User: The target is the ribosomal silencing factor RsfS from Legionellales.

Target sequence: MSEQPLLLKKLVKALDDNQAIDIVTINVTQQTSVTDYMVICSGRSSRHVKAIAELVIEKMKAEGLKALSQNGLETGEWVLVDFGDFVLHVMLADIRSFYNLEGLWQNPSNN

Starting binder: SSEMEEIIEKLKKLLEKLEEMIEEFKESEEEDSPKYIILKAFEITVKKVVRRYEKGGKPLNIEYLERLLDKAEKVVEEIQ

Modelled complex:
Amino acid sequence: MSEQPLLLKKLVKALDDNQAIDIVTINVTQQTSVTDYMVICSGRSSRHVKAIAELVIEKMKAEGLKALSQNGLETGEWVLVDFGDFVLHVMLADIRSFYNLEGLWQNPSNN
Amino acid sequence: SSEMEEIIEKLKKLLEKLEEMIEEFKESEEEDSPKYIILKAFEITVKKVVRRYEKGGKPLNIEYLERLLDKAEKVVEEIQ
Repeated sequence: MSEQPLLLKKLVKALDDNQAIDIVTINVTQQTSVTDYMVICSGRSSRHVKAIAELVIEKMKAEGLKALSQNGLETGEWVLVDFGDFVLHVMLADIRSFYNLEGLWQNPSNN
Repeated sequence: SSEMEEIIEKLKKLLEKLEEMIEEFKESEEEDSPKYIILKAFEITVKKVVRRYEKGGKPLNIEYLERLLDKAEKVVEEIQ
């Protein structure tokens, strides 16, 4: 039995509870038999980005989903948390817009 | 299709390069640098795409693969 949809809901709720901005969930599978997710959100400042990431890592660990790796916490400009089945990006808004990871999976014709 | 297979093969080679660059940053203790974070983000993304393809998942939109390849190549070029 897959726990992935329930854990995704818990991740999004944890982000929302910590005031993450513009939370976007993208199904990056784009394949017939496997579901995987990228979750992208913003913080108001580097301190807020760091706080969101730290608190969400702790919350998800309590829910049984340990981060495999995390990078960028010290600067708080772009924090990347690899949960395995989910990849979380917590970013300053200008960093997020510049790299446009969201655009990789969205259908350009449905802008 | 053979076009899709060609793009996947390019992504596999790019993944090897990304992993090499990431290991260099780790050996230099630069894992919190912005350049490391960008490399890691693309390495994770490209790896997932390649692994899903190898497990029999077929990409639904070749345009996504082309954009991923283009952006990842540019990141590698800018850092190298």

Expert: Nothing here is measured in a lab; structures and outcomes alike are computed predictions.

User: Step 1 is D32F+I44P. Binder loop residue D32 lies against the target's like-charged E74, and I44, in helix 2, against its L80, D82 and V87. Predicted gain, loss or no change?

Expert: A large predicted loss, with no reliable pose to inspect. Proline lacks the backbone NH a helix needs, so it probably disrupts helix 2, though the phenylalanine may contribute.

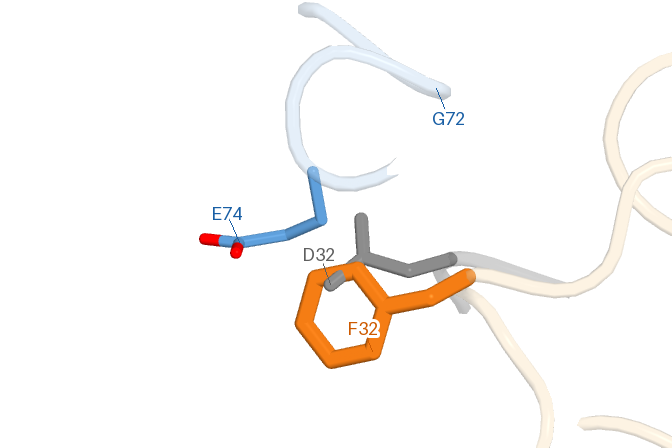
D32F near target G72 and E74, with the old side chain gray, the new one orange and target residues blue. The close-ups each come from a single predicted structure, whose polar contacts are dashed; the discussion ignores those that don't recur across predictions.

User: Step 2 is E31D+P59K+Y64R. Binder E31 grazes target N71, P59 grazes Q30 and Q31, and Y64, in helix 3, rests on L104 and W105. I claim this is predicted to beat the running best. Agree?

Expert: Disagree; it comes out about equal, so the start stays. R64 meets target Q30 and W105 and hydrogen-bonds to the W105 backbone, perhaps offsetting packing lost at binder K40 and L60.

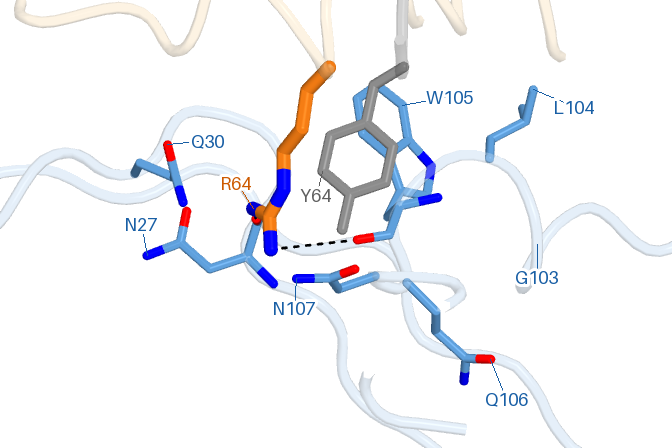
Y64R with target Q30, L104 and W105.

User: Step 3 is K48E+P59H. Binder K48, in helix 2, hydrogen-bonds to the target's G84 backbone and leans on V87; P59 skims Q30 and Q31. Tighter or looser in the prediction?

Expert: Looser. E48 loses both contacts and sits near the target's D36. Repulsion between the two acids is a likely cause, though H59 is not tested separately.

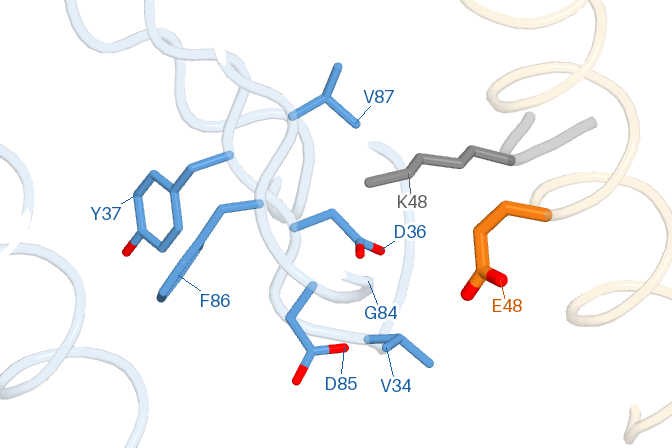
K48E with target D36, G84 and V87.

User: Step 4 is I37L+L60S. Binder I37, in helix 2, nestles against target N71, G72 and W78. Loop residue L60 touches target Q30 and shares a backbone hydrogen bond with it. How does predicted affinity respond?

Expert: There is no discernible effect. L37 trades target G72 for L80, while S60 keeps the backbone bond and adds another to Q30. Leucine apparently preserves the nonpolar fit, and a backbone bond needs no particular side chain.

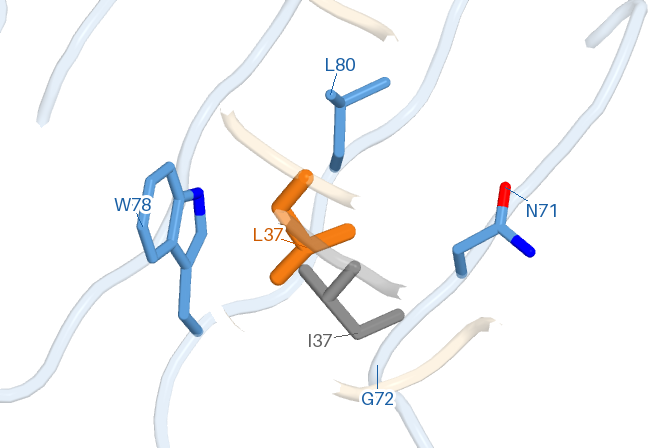
I37L with target N71, G72, W78 and L80.

User: Step 5 is K48E+R67M. Binder K48 bonds to target G84, and R67, in helix 3, to the backbone of L104 and Q106. Does the model give a gain, a loss or no change?

Expert: A loss. E48 again faces target D36, and M67 only brushes L104 and P108. Both new side chains give up hydrogen bonds, so either could be responsible.

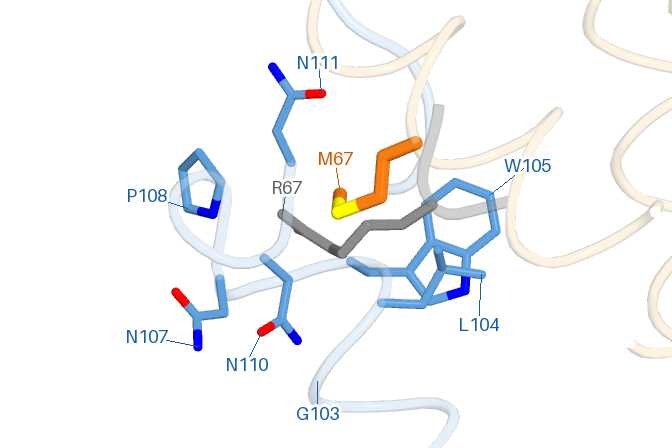
R67M with target L104, W105 and P108.

User: Step 6 is F42L+E63N. Binder F42, in helix 2, rests on target L101, and E63, in helix 3, just reaches P108. Would you agree that this binds better in the prediction?

Expert: Agreed, it is predicted to bind better and becomes the running best. Neither new residue holds a steady target contact, although binder K71 gains a hydrogen bond to the target's Y99 backbone. The contacts offer no clear explanation.

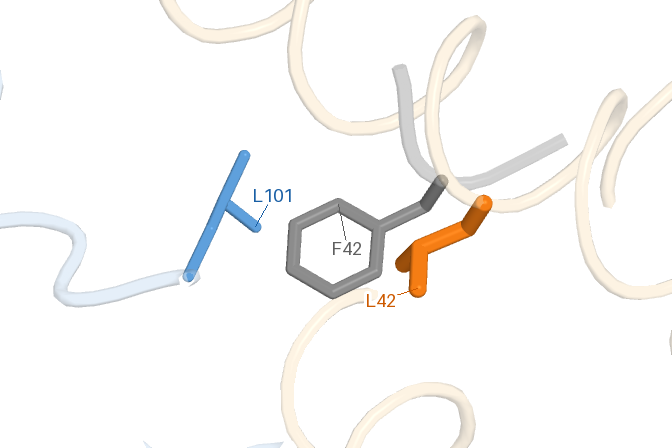
F42L with target L101.

User: Step 7 is I37N+K40L, both in helix 2. Binder I37 now covers target N71, W78 and L80, and K40 lies along L80. Is modelled binding tighter or looser?

Expert: Looser, and the pose moves. N37 hydrogen-bonds to target N71 and the W78 backbone but leaves L80, while L40 touches N71 and L80. The new bonds may not repay the cost of putting a polar group on this greasy patch.

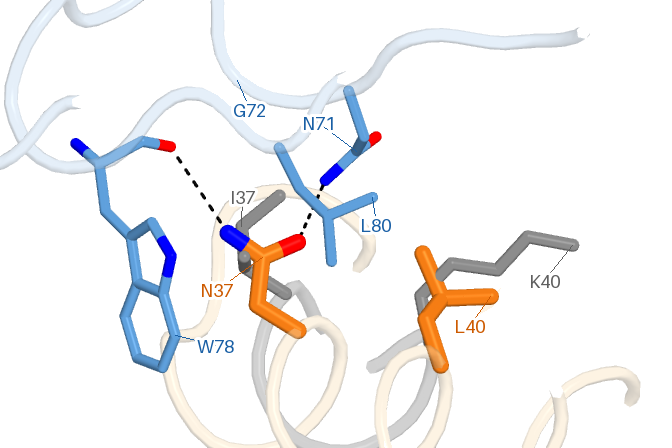
I37N+K40L with target N71, W78 and L80.

User: Step 8 is D32N+I37M+L65A. Binder D32 touches target E74 and T75, I37 sits on N71, W78 and L80, and L65, in helix 3, grazes Q30. What happens to predicted affinity?

Expert: It decreases. M37 keeps those contacts and adds target G72, N32 retains only T75, and A65 loses touch. Flexible methionine or a shortened side chain at 65 could be costly, but the swaps cannot be separated.

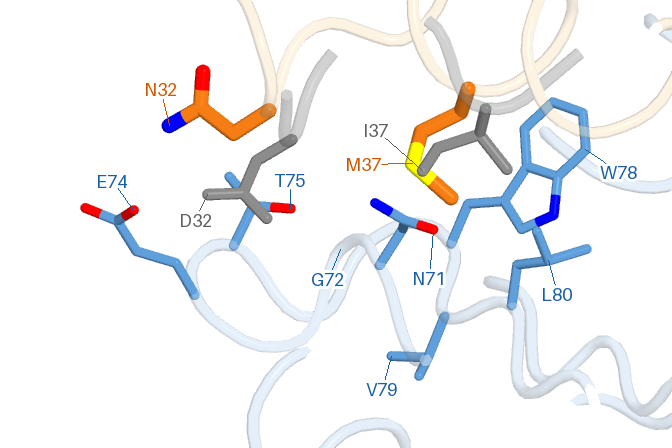
I37M+D32N with target N71, E74, T75, W78 and L80.

User: Step 9 is L60V+R67N. Binder L60 lies against target T29, Q30 and Q31, with its backbone bond to Q30, and R67 now only skims L104. Computed gain, loss or no change?

Expert: A computed gain, and both swaps join the running best. V60 keeps the backbone bond and meets target Q30, Q31 and T32. N67 hydrogen-bonds to the Q106 backbone and touches P108, while binder A41 and L42 reach W105. Shorter side chains may let the surfaces settle together.

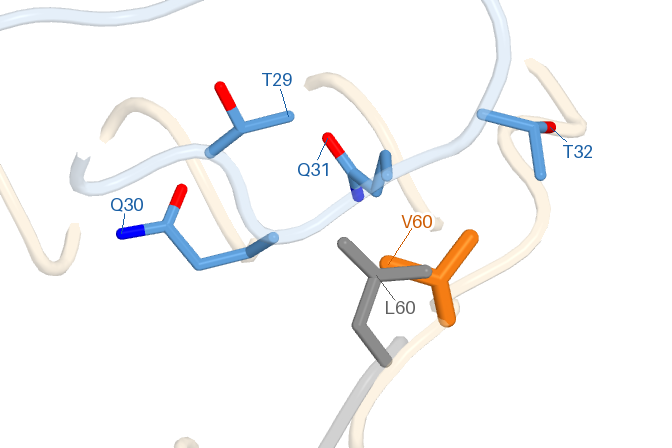
L60V with target T29, Q30, Q31 and T32.

User: Step 10 is D32K+P59N. Binder D32 rests on target T75, and P59 lightly touches Q30 and Q31. Suppose I say the prediction improves on the running best?

Expert: I disagree; predicted binding is far worse. K32 forms a salt bridge with target E74, but binder V60 loses its packing against Q30 and Q31. Replacing the rigid proline next door may unsettle that loop.

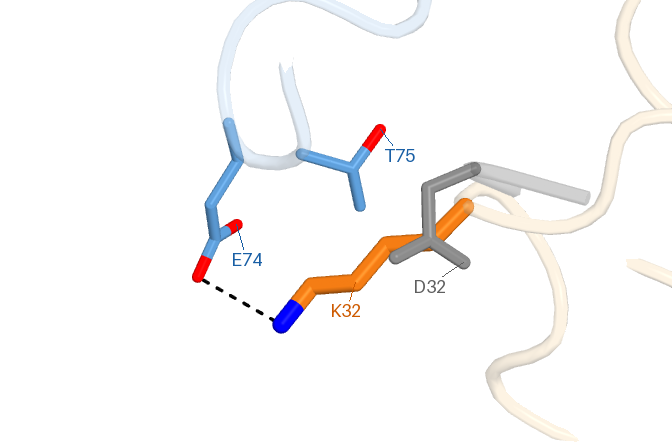
D32K with target E74 and T75.

User: Step 11 is A41N+K58E+K71L. Binder A41, in helix 2, touches target W105, and loop residue K58 shares a backbone bond with T32. Binder K71, in helix 3, bonds to the target's G103 backbone and leans on L104. Is it expected to bind tighter or looser?

Expert: Much looser, in a shifted pose. N41 hydrogen-bonds to target N71 and the W78 backbone, E58 loses the T32 bond, and L71 keeps only L104. The larger, polar side chain at 41 may push helix 2 out of place.

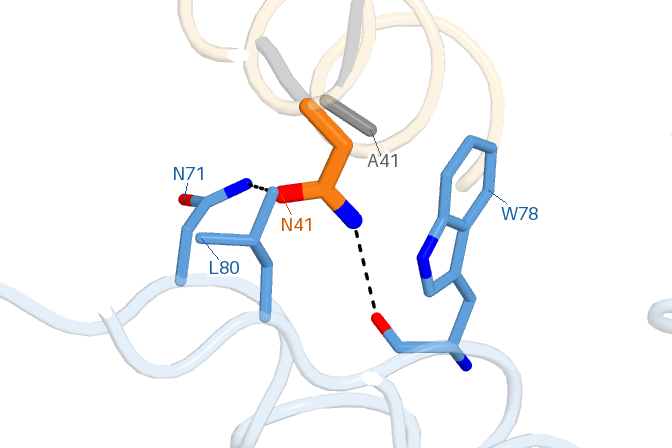
A41N with target N71, W78 and L80, the old binder laid onto the new pose.

User: Step 12 is I37V+P59N. Binder I37 contacts target N71, W78 and L80, and P59 sits at the edge of Q30 and Q31. What is the effect on computed affinity?

Expert: It falls sharply. V37 keeps the same partners, but binder V49 and V60 lose target Q30, and R52 loses Q31. Both P59N variants weaken this region, which casts suspicion on asparagine specifically, since the P59K variant holds level.

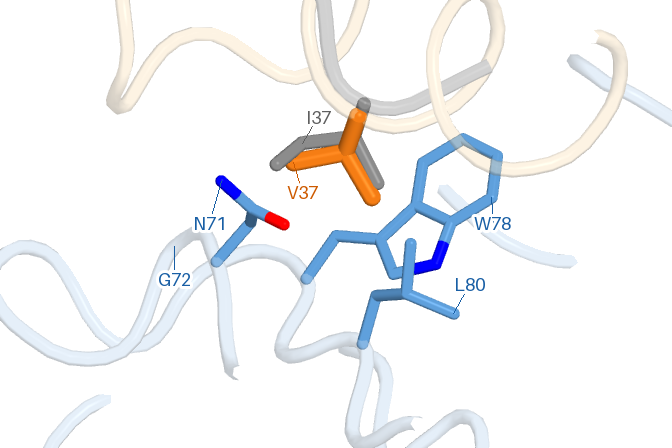
I37V with target N71, W78 and L80.

User: Step 13 is D32K+P34S. Binder D32 touches target T75, and P34, early in helix 2, lies on W78 and Y99. Gain, loss or no change in the prediction?

Expert: Loss. The salt bridge from K32 to target E74 returns, but S34 keeps only Y99, and binder A41 and L42 leave W105. Proline's ring probably suits the aromatic surface better than serine, though lysine may also hurt.

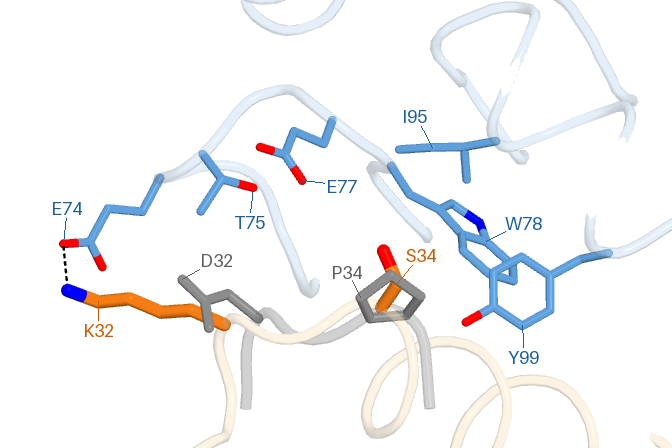
D32K+P34S with target E74, T75, W78 and Y99.

User: Step 14 is Y36K+V75A. Binder Y36, in helix 2, rests against target N71, and V75, in helix 3, grazes L104. My claim is that predicted binding improves. Agree or disagree?

Expert: Disagree; it is predicted to worsen. Neither new residue stays in contact, and binder A41 and L42 lose target W105. The tyrosine ring may help seat helix 2, or valine may support the binder's fold.

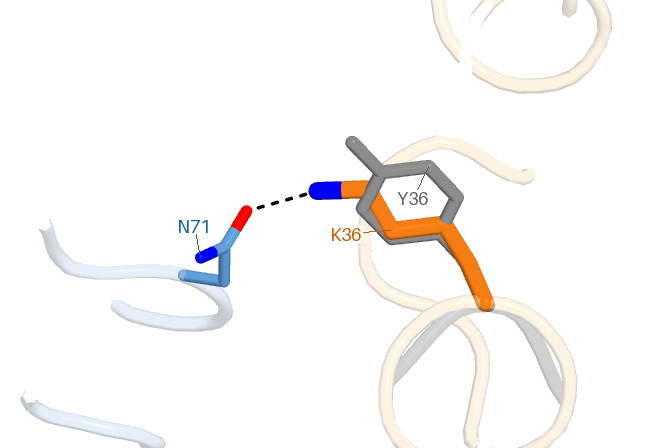
Y36K with target N71.

User: Step 15 is D32N+K48N. Binder D32 lies on target T75, and K48 bonds to the G84 backbone. Tighter or looser, as modelled?

Expert: Neither, really, so the running best stands. N32 hydrogen-bonds to target E74 and the G72 backbone, while N48 only brushes G84. The changes may cancel, or a neutral residue at 48 may simply be easier to accommodate than an acid.

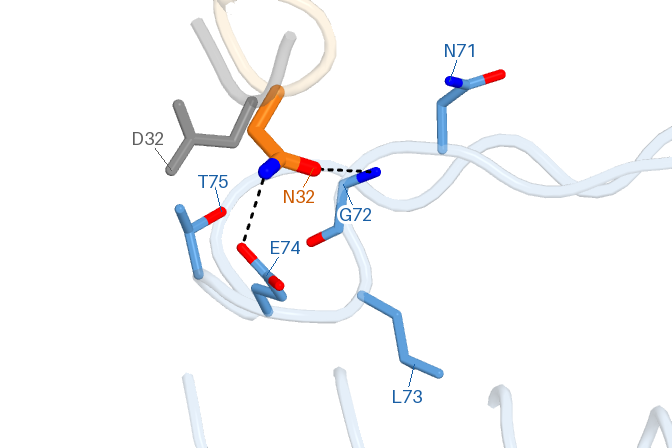
D32N with target G72, E74 and T75.

User: Step 16 is Y53Q+N61T+L65S. Binder Y53, in helix 2, skims target Q31, loop residue N61 hydrogen-bonds to N107, and L65 rests on Q30. How would you evaluate the predicted affinity?

Expert: It decreases. Q53 and S65 make no steady contact, T61 loses the N107 bond, and binder V49, R52 and V60 lose packing around target Q30 and Q31. Both variants that shrink L65 do worse, hinting that its bulk supports this region.

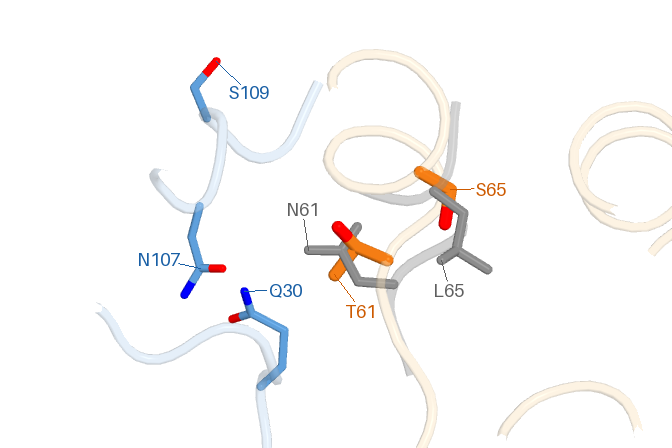
N61T+L65S with target Q30 and N107.

User: Step 17 is G57N+N67W. Binder loop residue G57 grazes target Q31, while N67 bonds to the Q106 backbone and touches P108. Is a gain, a loss or no change expected?

Expert: A loss is expected. N57 gains a backbone hydrogen bond with target Q31, and W67 spreads over W105, Q106 and P108. But the Q106 bond goes, as does binder K71's bond to G103. Bulk seems a poor substitute for hydrogen bonding here, though losing glycine's flexibility may also matter.

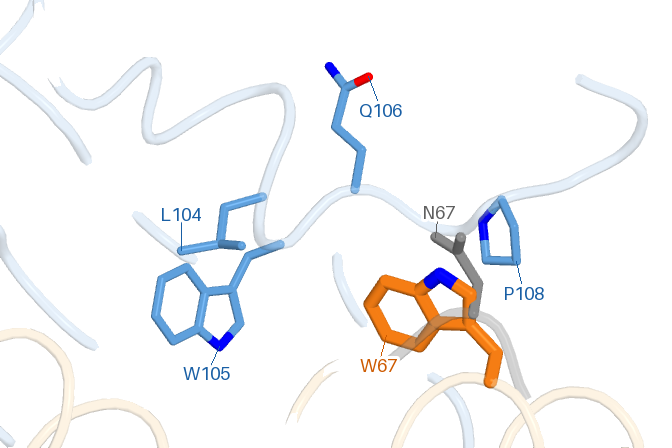
N67W with target W105, Q106 and P108.

User: Step 18 is Y53N+Y64T+K71N. Binder Y53 brushes target Q31, and Y64 bonds to Q30 and touches N107 and P108. Binder K71 bonds to the target's G103 backbone and leans on L104. Do you agree that this is predicted to beat the running best?

Expert: Agreed, predicted binding is better, and all three swaps carry forward. Binder N71 hydrogen-bonds to the target's backbone at G103, L104 and Q106, and also to N111. T64 settles on W105, and N53 still only grazes Q31. An amide can both donate and accept hydrogen bonds, which plausibly suits this exposed backbone, but the credit belongs to the set.

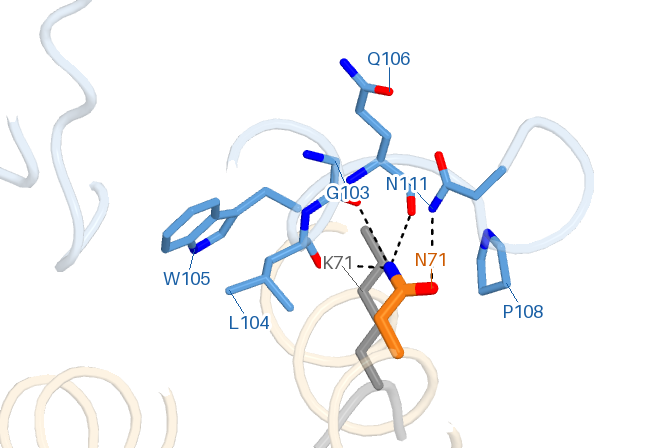
K71N with target G103, L104, Q106 and N111.

User: Step 19 is I38P+V75A+V76I. Binder I38, in helix 2, sits on target W78 and Y99; V75 and V76 have no steady target contact. Does the prediction come out tighter or looser?

Expert: Far looser, with a displaced pose. P38 still touches target W78 and Y99, and A75 and I76 stay clear, but binder E31 and D32 lose their bonds to target N71 and G72. Proline probably distorts the helix.

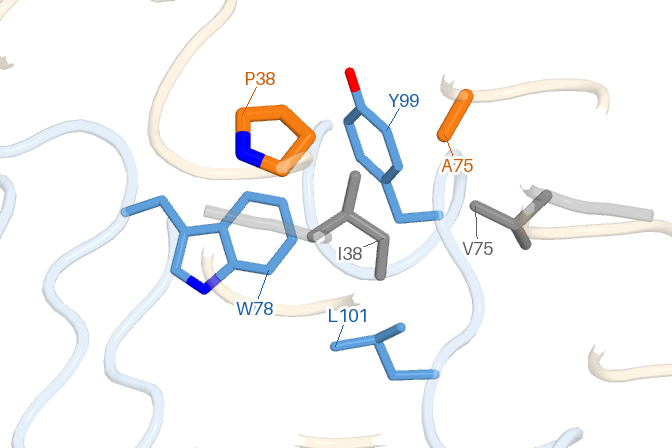
I38P+V75A with target W78, Y99 and L101.

User: Which design is best overall?

Expert: The one from step 18, carrying F42L+Y53N+L60V+E63N+Y64T+R67N+K71N. It is predicted to bind far better than the start, with a confidently modelled interface.

Its sequence is: SSEMEEIIEKLKKLLEKLEEMIEEFKESEEEDSPKYIILKALEITVKKVVRRNEKGGKPVNINTLENLLDNAEKVVEEIQ

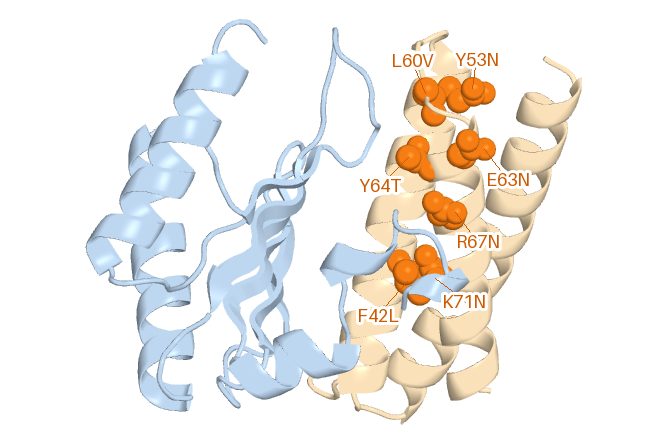
The final complex, with the target pale blue, the binder pale orange and side chains that differ from the start as orange spheres.

User: What does this target want from a binder?

Expert: The predictions favor an intact helix 2 with a nonpolar face: binder P34, I37 and I38 over the target's W78, L80 and Y99, L42 against L104, and T45 against W105. Binder Y36 covers target N71, and leucine appears tolerable at 37. Farther along, positively charged K48 and R52 form salt bridges with target D36.

In helix 3, they favor compact polar side chains: threonine at 64 against target W105, and asparagines at 67 and 71 bonding to the target's backbone from G103 to Q106. Binder V60 rests on target Q31, probably helped by P59 and L65.

They disfavor variants with proline at binder 38 or 44, glutamate at 48, asparagine at 37, 41 or 59, lysine at 32 despite its salt bridge, or hydrophobic replacements at 67 or 71. Every step combines swaps, so these preferences for individual positions remain inferences.